# Designing a minibinder against an acetyltransferase

Target acetyltransferase: MKHRIFPNPNNPFPIKGVDYVCYVKPIIKNPNVIVGDFTYISDSDFERHISHHYAFNGDKLIIGKFCQIAAGVEFVMNGANHQMNAVSTFPFNIFEGWNAPPPTPENLPLKGDTMIGNDVWIGQNATILPGVHIGDGAIIGANAVVGSNVAPYSIVVGNPAKEIKKRFDEELIALLLAFQWWEKSIAEIQSLIPLLTCSDLQRVKEEIKKRISNQQSNDEF

Starting minibinder: SKEELLAEFNRHFDDFVRVGSKRSGMTEEEVAAELRELMNKPPDPDSLFGQVIIYFARKLREIEAQ

Folding the sequences together gives this model.
Amino acid sequence: MKHRIFPNPNNPFPIKGVDYVCYVKPIIKNPNVIVGDFTYISDSDFERHISHHYAFNGDKLIIGKFCQIAAGVEFVMNGANHQMNAVSTFPFNIFEGWNAPPPTPENLPLKGDTMIGNDVWIGQNATILPGVHIGDGAIIGANAVVGSNVAPYSIVVGNPAKEIKKRFDEELIALLLAFQWWEKSIAEIQSLIPLLTCSDLQRVKEEIKKRISNQQSNDEF
Amino acid sequence: SKEELLAEFNRHFDDFVRVGSKRSGMTEEEVAAELRELMNKPPDPDSLFGQVIIYFARKLREIEAQ
């Protein structure tokens, strides 16, 4: 009987002899950072890439399963603020001679949680700004600055990041979102690998349709 | 006076504790502890609480220079 190595999302170093690629979930210490199984980063110190994240602001960084986070990616949270809604963003109160009053906590317009879906590829040196929602299967281009929401299966590039195309047609996107392969058991995902790595999109559509139809019949019983 | 300045600082500190507790679900004691830890570090001029620290530290130095 051969010894088998099984996928283990709780192993921080899933590549033997490699210490610069980590599954993120098992190395998280901050309770306001939530990362799904098998999401990895090309850096052993994930939390170093999160800035201005204060627990008292209540914002969370939430990342789904199977995300691929390249080196140099930065997550900027809600802790760095000037009053953007005022005529001036200058903090007169901290400098001598201006006689301005100090701010109050109500002056802070929080942008909420940063939420990244499943199977998202975030390219090298991209910056994720506070409060954005990035949909499942999106691709964030290298050096992109993401300051607004990204639709599922969108490719965005640049600063500000803008969609340059969708990865697939609307039918396949809808099928993938309904199928949610990343939520299945490890064993089921292993059996799906030929489908998940297939570039024959018409074959993929037909197979997913078949599998979704079978699941709906079983759920009714 | 120093007494008046300290009282004003304490009101701002307590407001940050209260609002932080509401935003985060942390207890006020937990928020206060975190804010005190931040006061042990160089204040960040880009955060609102950091600005509060800078303001009151400067006002205190101005009083002491008189």
């Amino acid at each position: 009987m051969k010894h088998r190595i099984f996928p283990n999302p709780n192993n921080p170093f899933p590549i033997k002899g490699v210490d610069y690629v980590c599954y993120v979930k098992p190395i998280i210490k901050n309770p306001n950072v939530i990362v799904g199984d098998f999401t990895y980063i090309s850096d052993s110190d994930f939390e170093r890439h999160i800035s201005h994240h204060y627990a008292f602001n209540g914002d969370k960084l939430i990342i789904g399963k199977f995300c691929q986070i390249a080196a140099g990616v930065e997550f900027v949270m809600n802790g760095a603020n000037h009053q953007m809604n005022a005529v001036s963003t200058f903090p007169f109160n901290i400098f001598e001679g201006w006689n301005a009053p100090p701010p109050t906590p109500e002056n802070l317009p929080l942008k909420g949680d940063t939420m990244i879906g499943n199977d998202v590829w975030i390219g090298q040196n991209a910056t994720i700004l506070p409060g954005v929602h990035i949909g499942d299967g999106a691709i964030i281009g290298a050096n992109a600055v993401v300051g607004s929401n990204v639709a599922p299966y969108s490719i965005v590039v640049g600063n500000p990041a803008k969609e340059i195309k969708k990865r697939f047609d609307e039918e396949l996107i809808a099928l993938l979102l309904a199928f949610q392969w990343w939520e299945k058991s490890i064993a089921e995902i292993q059996s799906l690998i030929p489908l998940l790595t297939c570039s024959d999109l018409q074959r993929v559509k037909e197979e997913i349709k078949k599998r979704i139809s079978n699941q709906q019949s079983n759920d009714e019983f | 006076s120093k007494e008046e300045l300290l009282a004003e600082f304490n009101r701002h500190f307590d407001d940050f504790v209260r609002v932080g507790s509401k935003r985060s679900g942390m207890t006020e004691e937990e928020v206060a502890a975190e804010l005190r830890e931040l006061m042990n570090k160089p204040p960040d001029p880009d955060s609102l609480f950091g600005q509060v620290i800078i303001y009151f530290a400067r006002k205190l130095r101005e009083i002491e220079a008189q």

Every structure and binding outcome here is computed, not measured by experiment.

## The target's proline-rich stretch

Trial 1 makes the swap p.Asp15Asn in binder helix 1, and the variant is predicted to bind about as well as the running best, here the starting design. Asn rests on target Pro105 as Asp did, though binder Phe16 leaves target Thr104. The negative charge seems dispensable, and the swap is not kept.

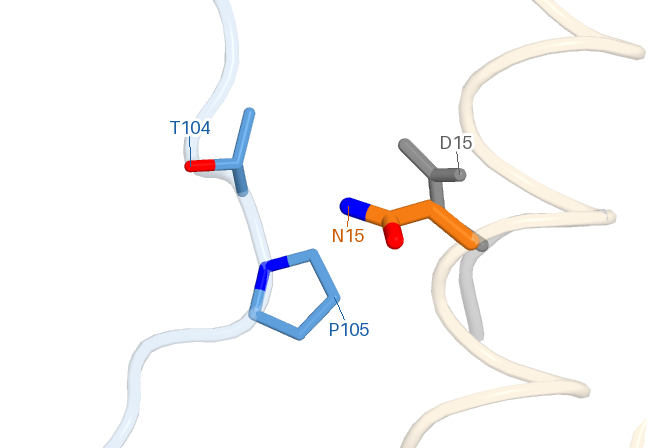
Binder swap p.Asp15Asn beside target Thr104 and Pro105, with the old side chain gray, the new one orange and target residues blue. These views use one predicted model apiece and draw its polar contacts as dashes; the text counts only contacts that most of the models share.

In trial 2, under p.Phe16Met, p.Tyr55Leu and p.Arg58Ser, predicted affinity moves downward. Leu55 keeps the tyrosine's contacts with target Asn93 and Pro102, but Met16 lets go of target Thr104 and Pro105. Ser58 loses the arginine's hydrogen bonds to the target backbone at Asn93 and Ile94, and its packing on Phe95 and Glu96. Lost reach is a plausible cause, but no swap can be singled out.

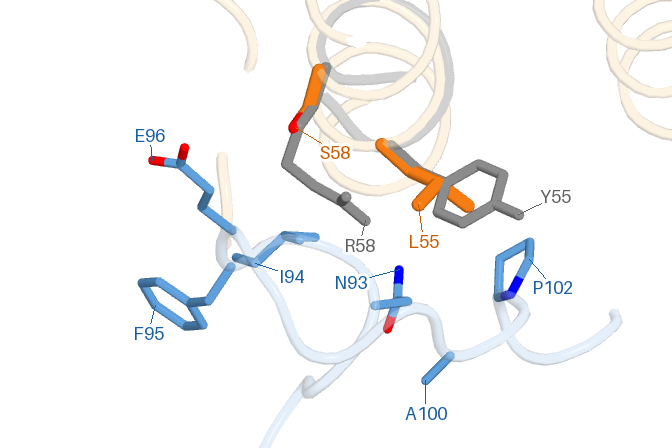
Swaps p.Tyr55Leu and p.Arg58Ser, with target Asn93 to Glu96 and Pro102.

## The start of binder helix 3

Trial 3, p.Phe49Gln, likely leaves the binder neither tighter nor looser in the prediction. Phe had no lasting contact with the target, whereas Gln lies against target Tyr54 and Phe56. That added contact is not enough for the swap to be kept.

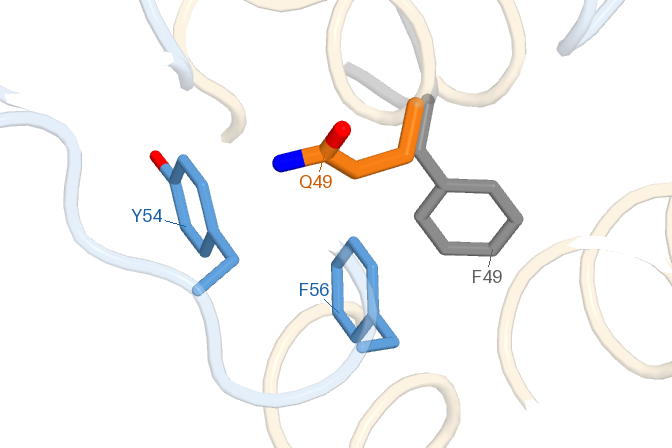
Swap p.Phe49Gln, with target Tyr54 and Phe56.

Trial 4 tests p.Leu48Asp, and the computed verdict is neutral. Leu covered target Pro103, Asn107 and Leu108; Asp retains only Pro103, while binder Gln51 gains a hydrogen bond to target Asn93. The polar gain may offset the lost packing, and the running best stands.

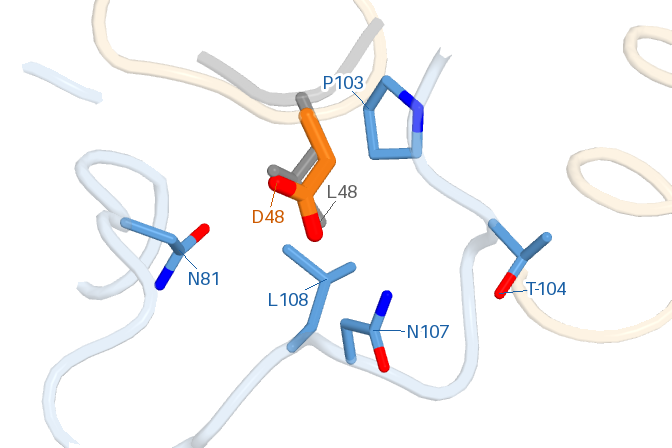
Swap p.Leu48Asp, with target Asn81, Pro103, Asn107 and Leu108.

Trial 5 brings p.Gln51Arg, which according to the prediction binds much like the running best. Gln sat on target Ile94 and Pro103. The longer Arg keeps Ile94, exchanges Pro103 for Pro91, and hydrogen-bonds to the backbone of target Asn81. The starting design remains the reference.

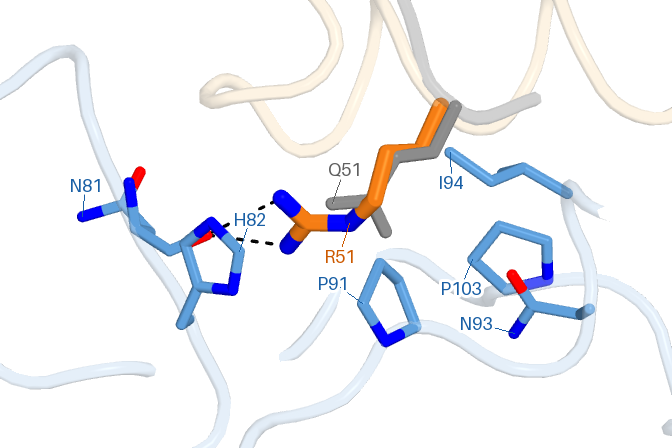
Swap p.Gln51Arg, with target Asn81, Pro91, Ile94 and Pro103.

In trial 6, under p.Leu48Asp, p.Phe49Gln and p.Gln51Arg together, predicted affinity moves upward. Asp48 and Arg51 now hydrogen-bond to target Asn81, and Gln49 touches target Phe56. In helix 1, binder Arg23 gains bonds to target Asn57 and the Leu108 backbone, although some packing on target Thr104 and Pro105 goes.

Each swap was neutral alone, so they appear to cooperate, perhaps by forming a polar patch suited to the target's Asn81 loop. All three are carried forward as the running best.

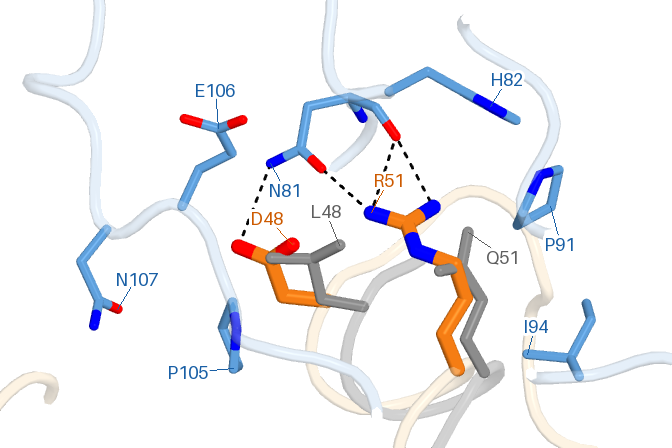
Swaps p.Gln51Arg and p.Leu48Asp, with target Asn81, His82, Pro91 and Ile94.

Trial 7, p.Arg51Glu, is expected to give a looser binder. Glu still lies on target Pro91 and Ile94, but the hydrogen bonds to Asn81 vanish, and binder Arg23 leaves target Asn57. A carboxylate cannot donate hydrogen bonds as arginine does, and it may also repel the nearby binder Asp48. Arg51 stays.

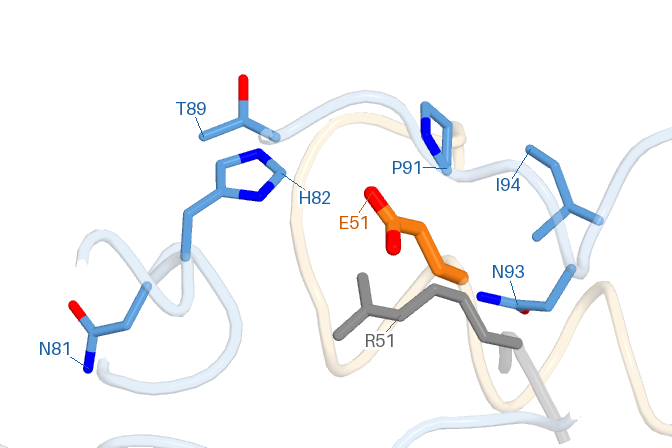
Swap p.Arg51Glu, with target Asn81, Pro91 and Ile94.

## Binder helix 1 and the loop before helix 3

Trial 8 tests p.Arg23Tyr, and the computed verdict is a loss. Arg hydrogen-bonded to target Asn57 and the Leu108 backbone while leaning on Leu110; Tyr keeps only the Leu110 contact. A rigid ring probably cannot follow the path of a long, flexible donor.

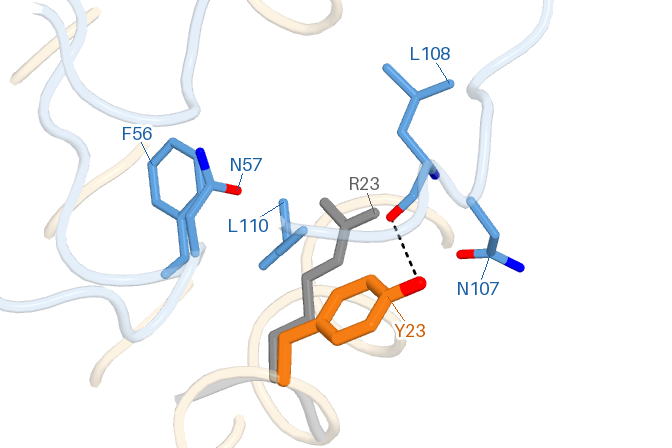
Swap p.Arg23Tyr, with target Asn57, Leu108 and Leu110.

Trial 9 combines p.Phe16Leu, p.Asp46Ser and p.Gln49Arg, and the variant is predicted to bind worse than the running best. The binder shifts on the target. Leu16 still meets target Pro105, and Ser46 bonds to target His82 through backbone but loses the aspartate's link to Asn81.

Arg49 spreads across target Tyr54, Phe56, Gly79 and Leu108, and bonds to Asn57 and the Pro109 backbone. Binder Arg23 loses Asn57, so the arginines may compete, though the swaps cannot be separated. More contacts at one position need not make a better design.

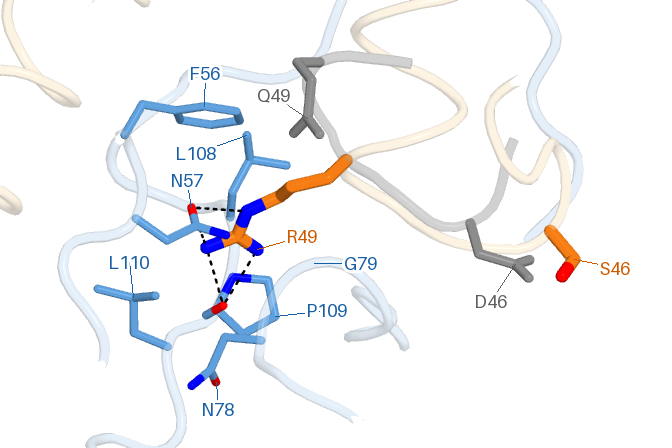
Swaps p.Gln49Arg and p.Asp46Ser, with the old binder laid onto the new pose near target Phe56, Asn57, Gly79 and Leu108.

In trial 10, under p.Phe16Ala, p.Val19Gln and p.Asp46Glu, predicted affinity drops steeply. Ala16 no longer reaches target Pro105, and residue 19 moves from target Asn107 to Pro105. Glu46 only grazes the target, giving up the aspartate's bonds to Asn81 and His82, and binder Asp48 loses its bond to Asn81 too. Either the missing ring or the disturbed loop could be responsible.

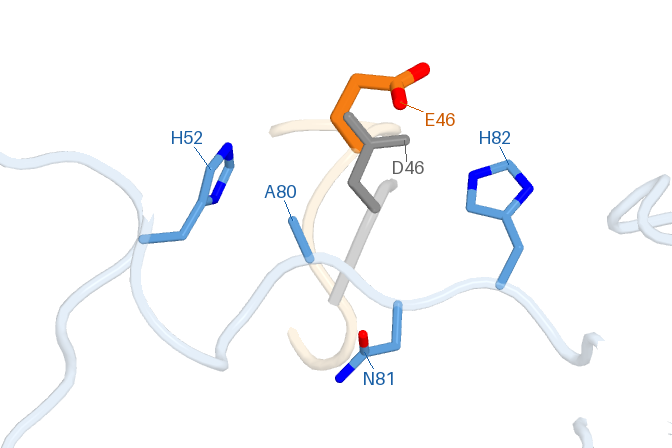
Swap p.Asp46Glu, with target His52, Ala80, Asn81 and His82.

## The far end of binder helix 3

Trial 11, p.Glu62Asp, is modelled as neither tighter nor looser. Glu only brushed the like-charged target Glu96, and the shorter Asp makes no lasting contact, while binder Arg58 loses its packing on target Ile94. Position 62 looks peripheral, and Glu stays.

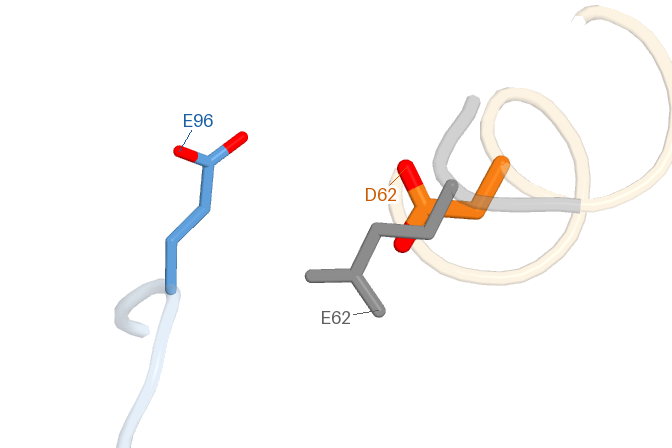
Swap p.Glu62Asp, with target Glu96.

Trial 12 tests p.Lys59Ile, and the computed verdict is a gain. Neither side chain holds on to the target, so direct contacts do not explain it. The pose shifts: binder Asp15 and Val19 return to target Pro105, and binder Arg23 trades target Asn57 for the Pro105 backbone, while binder His12 loses a bond to the backbone of target Pro103. Ile may alter how the binder's own helices pack. It joins the running best.

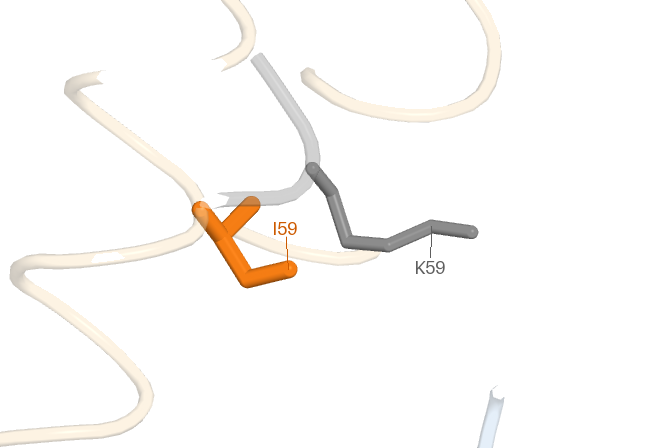
Swap p.Lys59Ile, with no target residue close enough to be drawn.

## Around target Phe56 and Pro102

Trial 13 combines p.Arg23Glu, p.Glu34Asn and p.Leu38Ile, and the variant is predicted to bind far worse than the running best. No reliable pose emerges, so the new contacts are unknown. Before, Arg23 bonded to the target backbone at Pro105 and Leu108, Glu34 did so at Ala55 and Phe56, and Leu38 lay on target Tyr54. Changing these anchors together, with a charge reversal among them, may leave too little to position the binder.

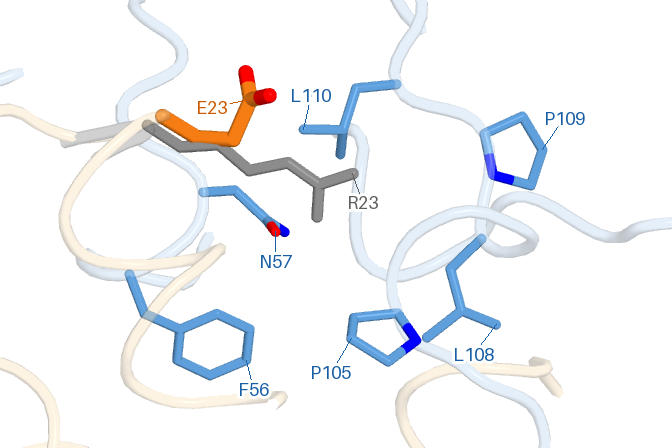
Swap p.Arg23Glu, with target Pro105, Leu108 and Leu110.

In trial 14, under p.His12Phe, p.Ser24Val and p.Tyr55Met, predicted affinity falls a long way. Each new residue keeps its predecessor's partners: Phe12 on target Pro102, Val24 on target Phe56, and Met55 on target Asn93 and Pro102. Val24 even adds target Gly58, and Met55 target Ile94. Binder Arg23 loses its bond to the target Leu108 backbone and binder Ile53 leaves target Tyr54, but the contacts hardly account for so large a fall.

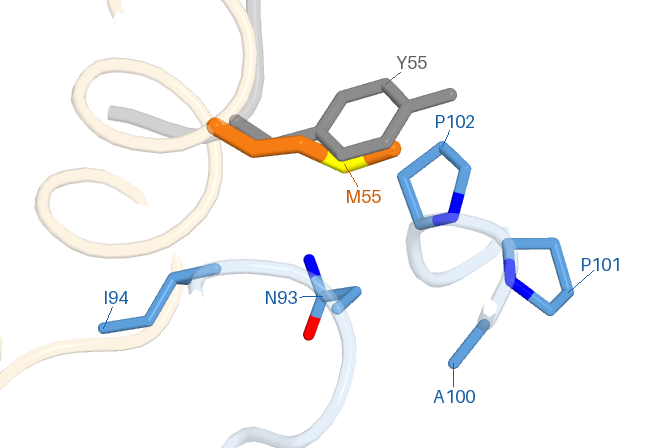
Swap p.Tyr55Met, with target Asn93, Ile94 and Pro102.

## Target Tyr54 and the Asn81 loop

Trial 15, p.Asp48Ala, is expected to make a much looser binder. Asp paired backbone to backbone with target Asn81, bonded to the Gln83 backbone, and sat against His82 and Leu108. Ala instead pairs with the backbone of target Gly79, and binder Glu34 loses contact with target Tyr54 and Ala55. The aspartate apparently holds this stretch in register.

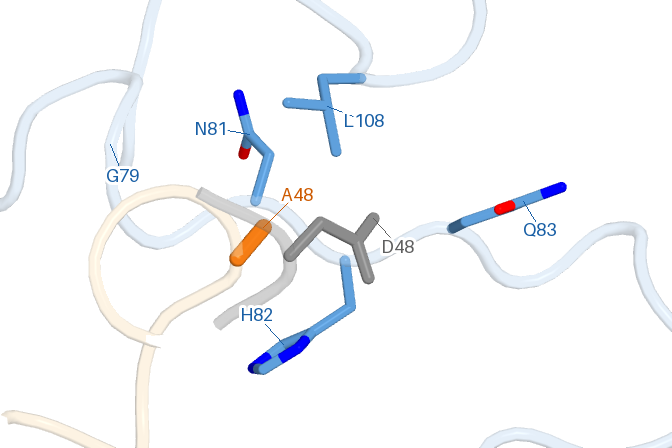
Swap p.Asp48Ala, with target Gly79, Asn81, His82, Gln83 and Leu108.

Trial 16 tests p.Leu38Ala in helix 2, and the computed verdict is a large loss. Leu rested on the ring of target Tyr54, which Ala scarcely reaches, and binder Glu34 again comes away from target Tyr54 and Ala55. The leucine's hydrophobic bulk probably seats this part of the helix.

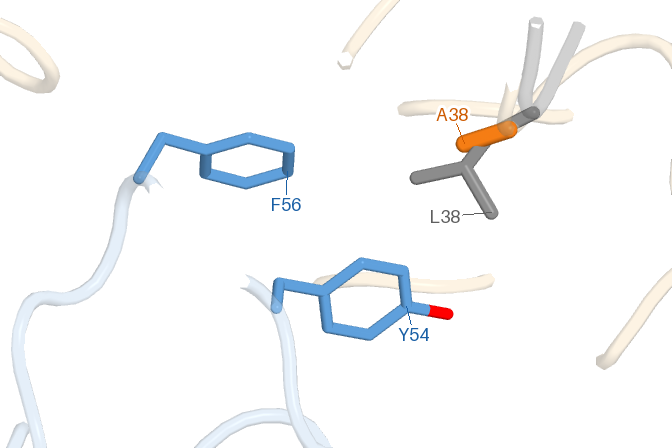
Swap p.Leu38Ala, with target Tyr54 and Phe56.

Trial 17 brings p.Asp48Ser, which according to the prediction binds worse than the running best. Ser preserves hydrogen bonds to the target backbone at Asn81 and Gln83 but loses the packing on His82 and Leu108. The drop is smaller than with Ala, suggesting that a hydroxyl does part of the job, while the size or charge of Asp does the rest.

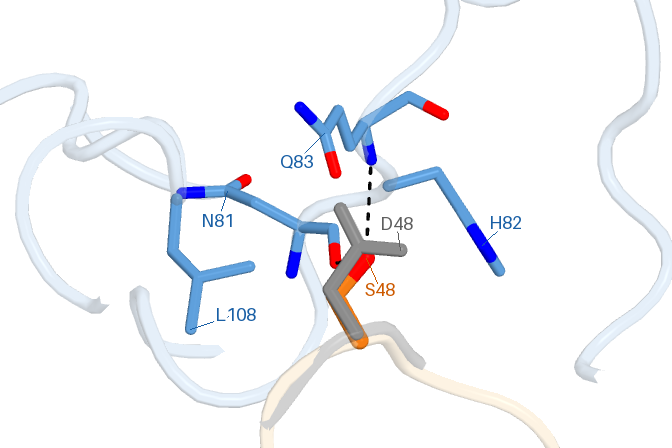
Swap p.Asp48Ser, with target Asn81, His82, Gln83 and Leu108.

In trial 18, under p.Ser47Asp, predicted affinity moves sharply downward. Ser bonded to the backbone of target Gly79 and tucked against Ala80. Asp turns to hydrogen-bond with target His52 and Tyr54, and binder Glu34 once more loses target Tyr54 and Ala55. The larger, charged group seems to fit poorly, unsettling helix 2 despite its new bonds.

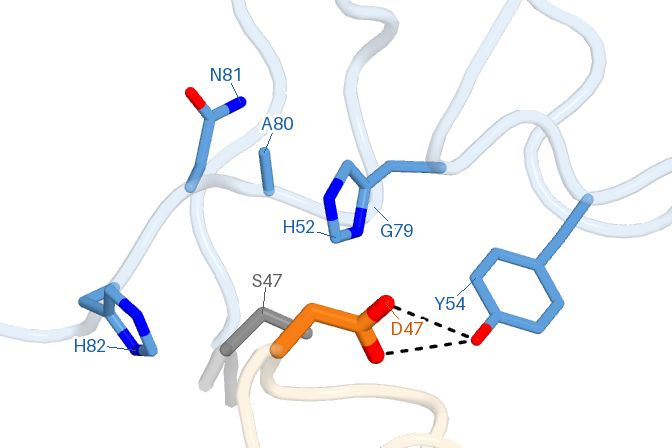
Swap p.Ser47Asp, with target His52, Tyr54, Gly79 and Ala80.

## What this target wants

The best design is that of trial 12, carrying p.Leu48Asp, p.Phe49Gln, p.Gln51Arg and p.Lys59Ile. It is predicted to bind far better than the starting design, with a confidently modelled interface.

Final minibinder: SKEELLAEFNRHFDDFVRVGSKRSGMTEEEVAAELRELMNKPPDPDSDQGRVIIYFARILREIEAQ

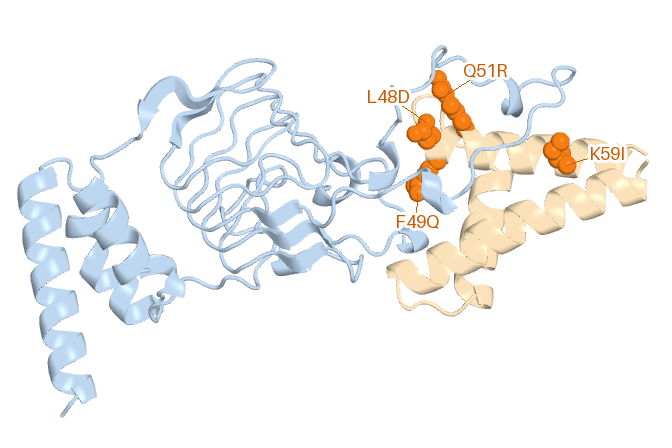
The final complex, with the target pale blue, the binder pale orange and side chains that differ from the start as orange spheres.

The predictions favor a polar patch at the start of binder helix 3. It needs a small Ser47 against target Gly79 and Ala80, Asp48 along target Asn81 to Gln83, and Gln49 near target Tyr54 and Asn57. A long donor, Arg51, completes it, lying on target Pro91 and Ile94 and, in the final model, bonding to the Thr89 backbone.

On the flanks, they favor a bulky hydrophobic Leu38 on target Tyr54 and a flexible Arg23 reaching the target backbone at Pro105 and Leu108. Ile59 helps without a direct contact. Binder Phe16 and Tyr55 on the target's prolines, Glu34 at target Ala55, Asp46 at target His52 and Arg58 at target Asn93 and Ile94 also look worth keeping, though each was changed only alongside other residues. Binder positions 15 and 62 tolerate the conservative swaps tried.

The predictions argue against shrinking binder residue 38 or 48, placing an acid at 47 or 51, or putting tyrosine at 23. They also argue against changes that pull binder Glu34 off target Tyr54 and Ala55, which repeatedly accompanies large losses.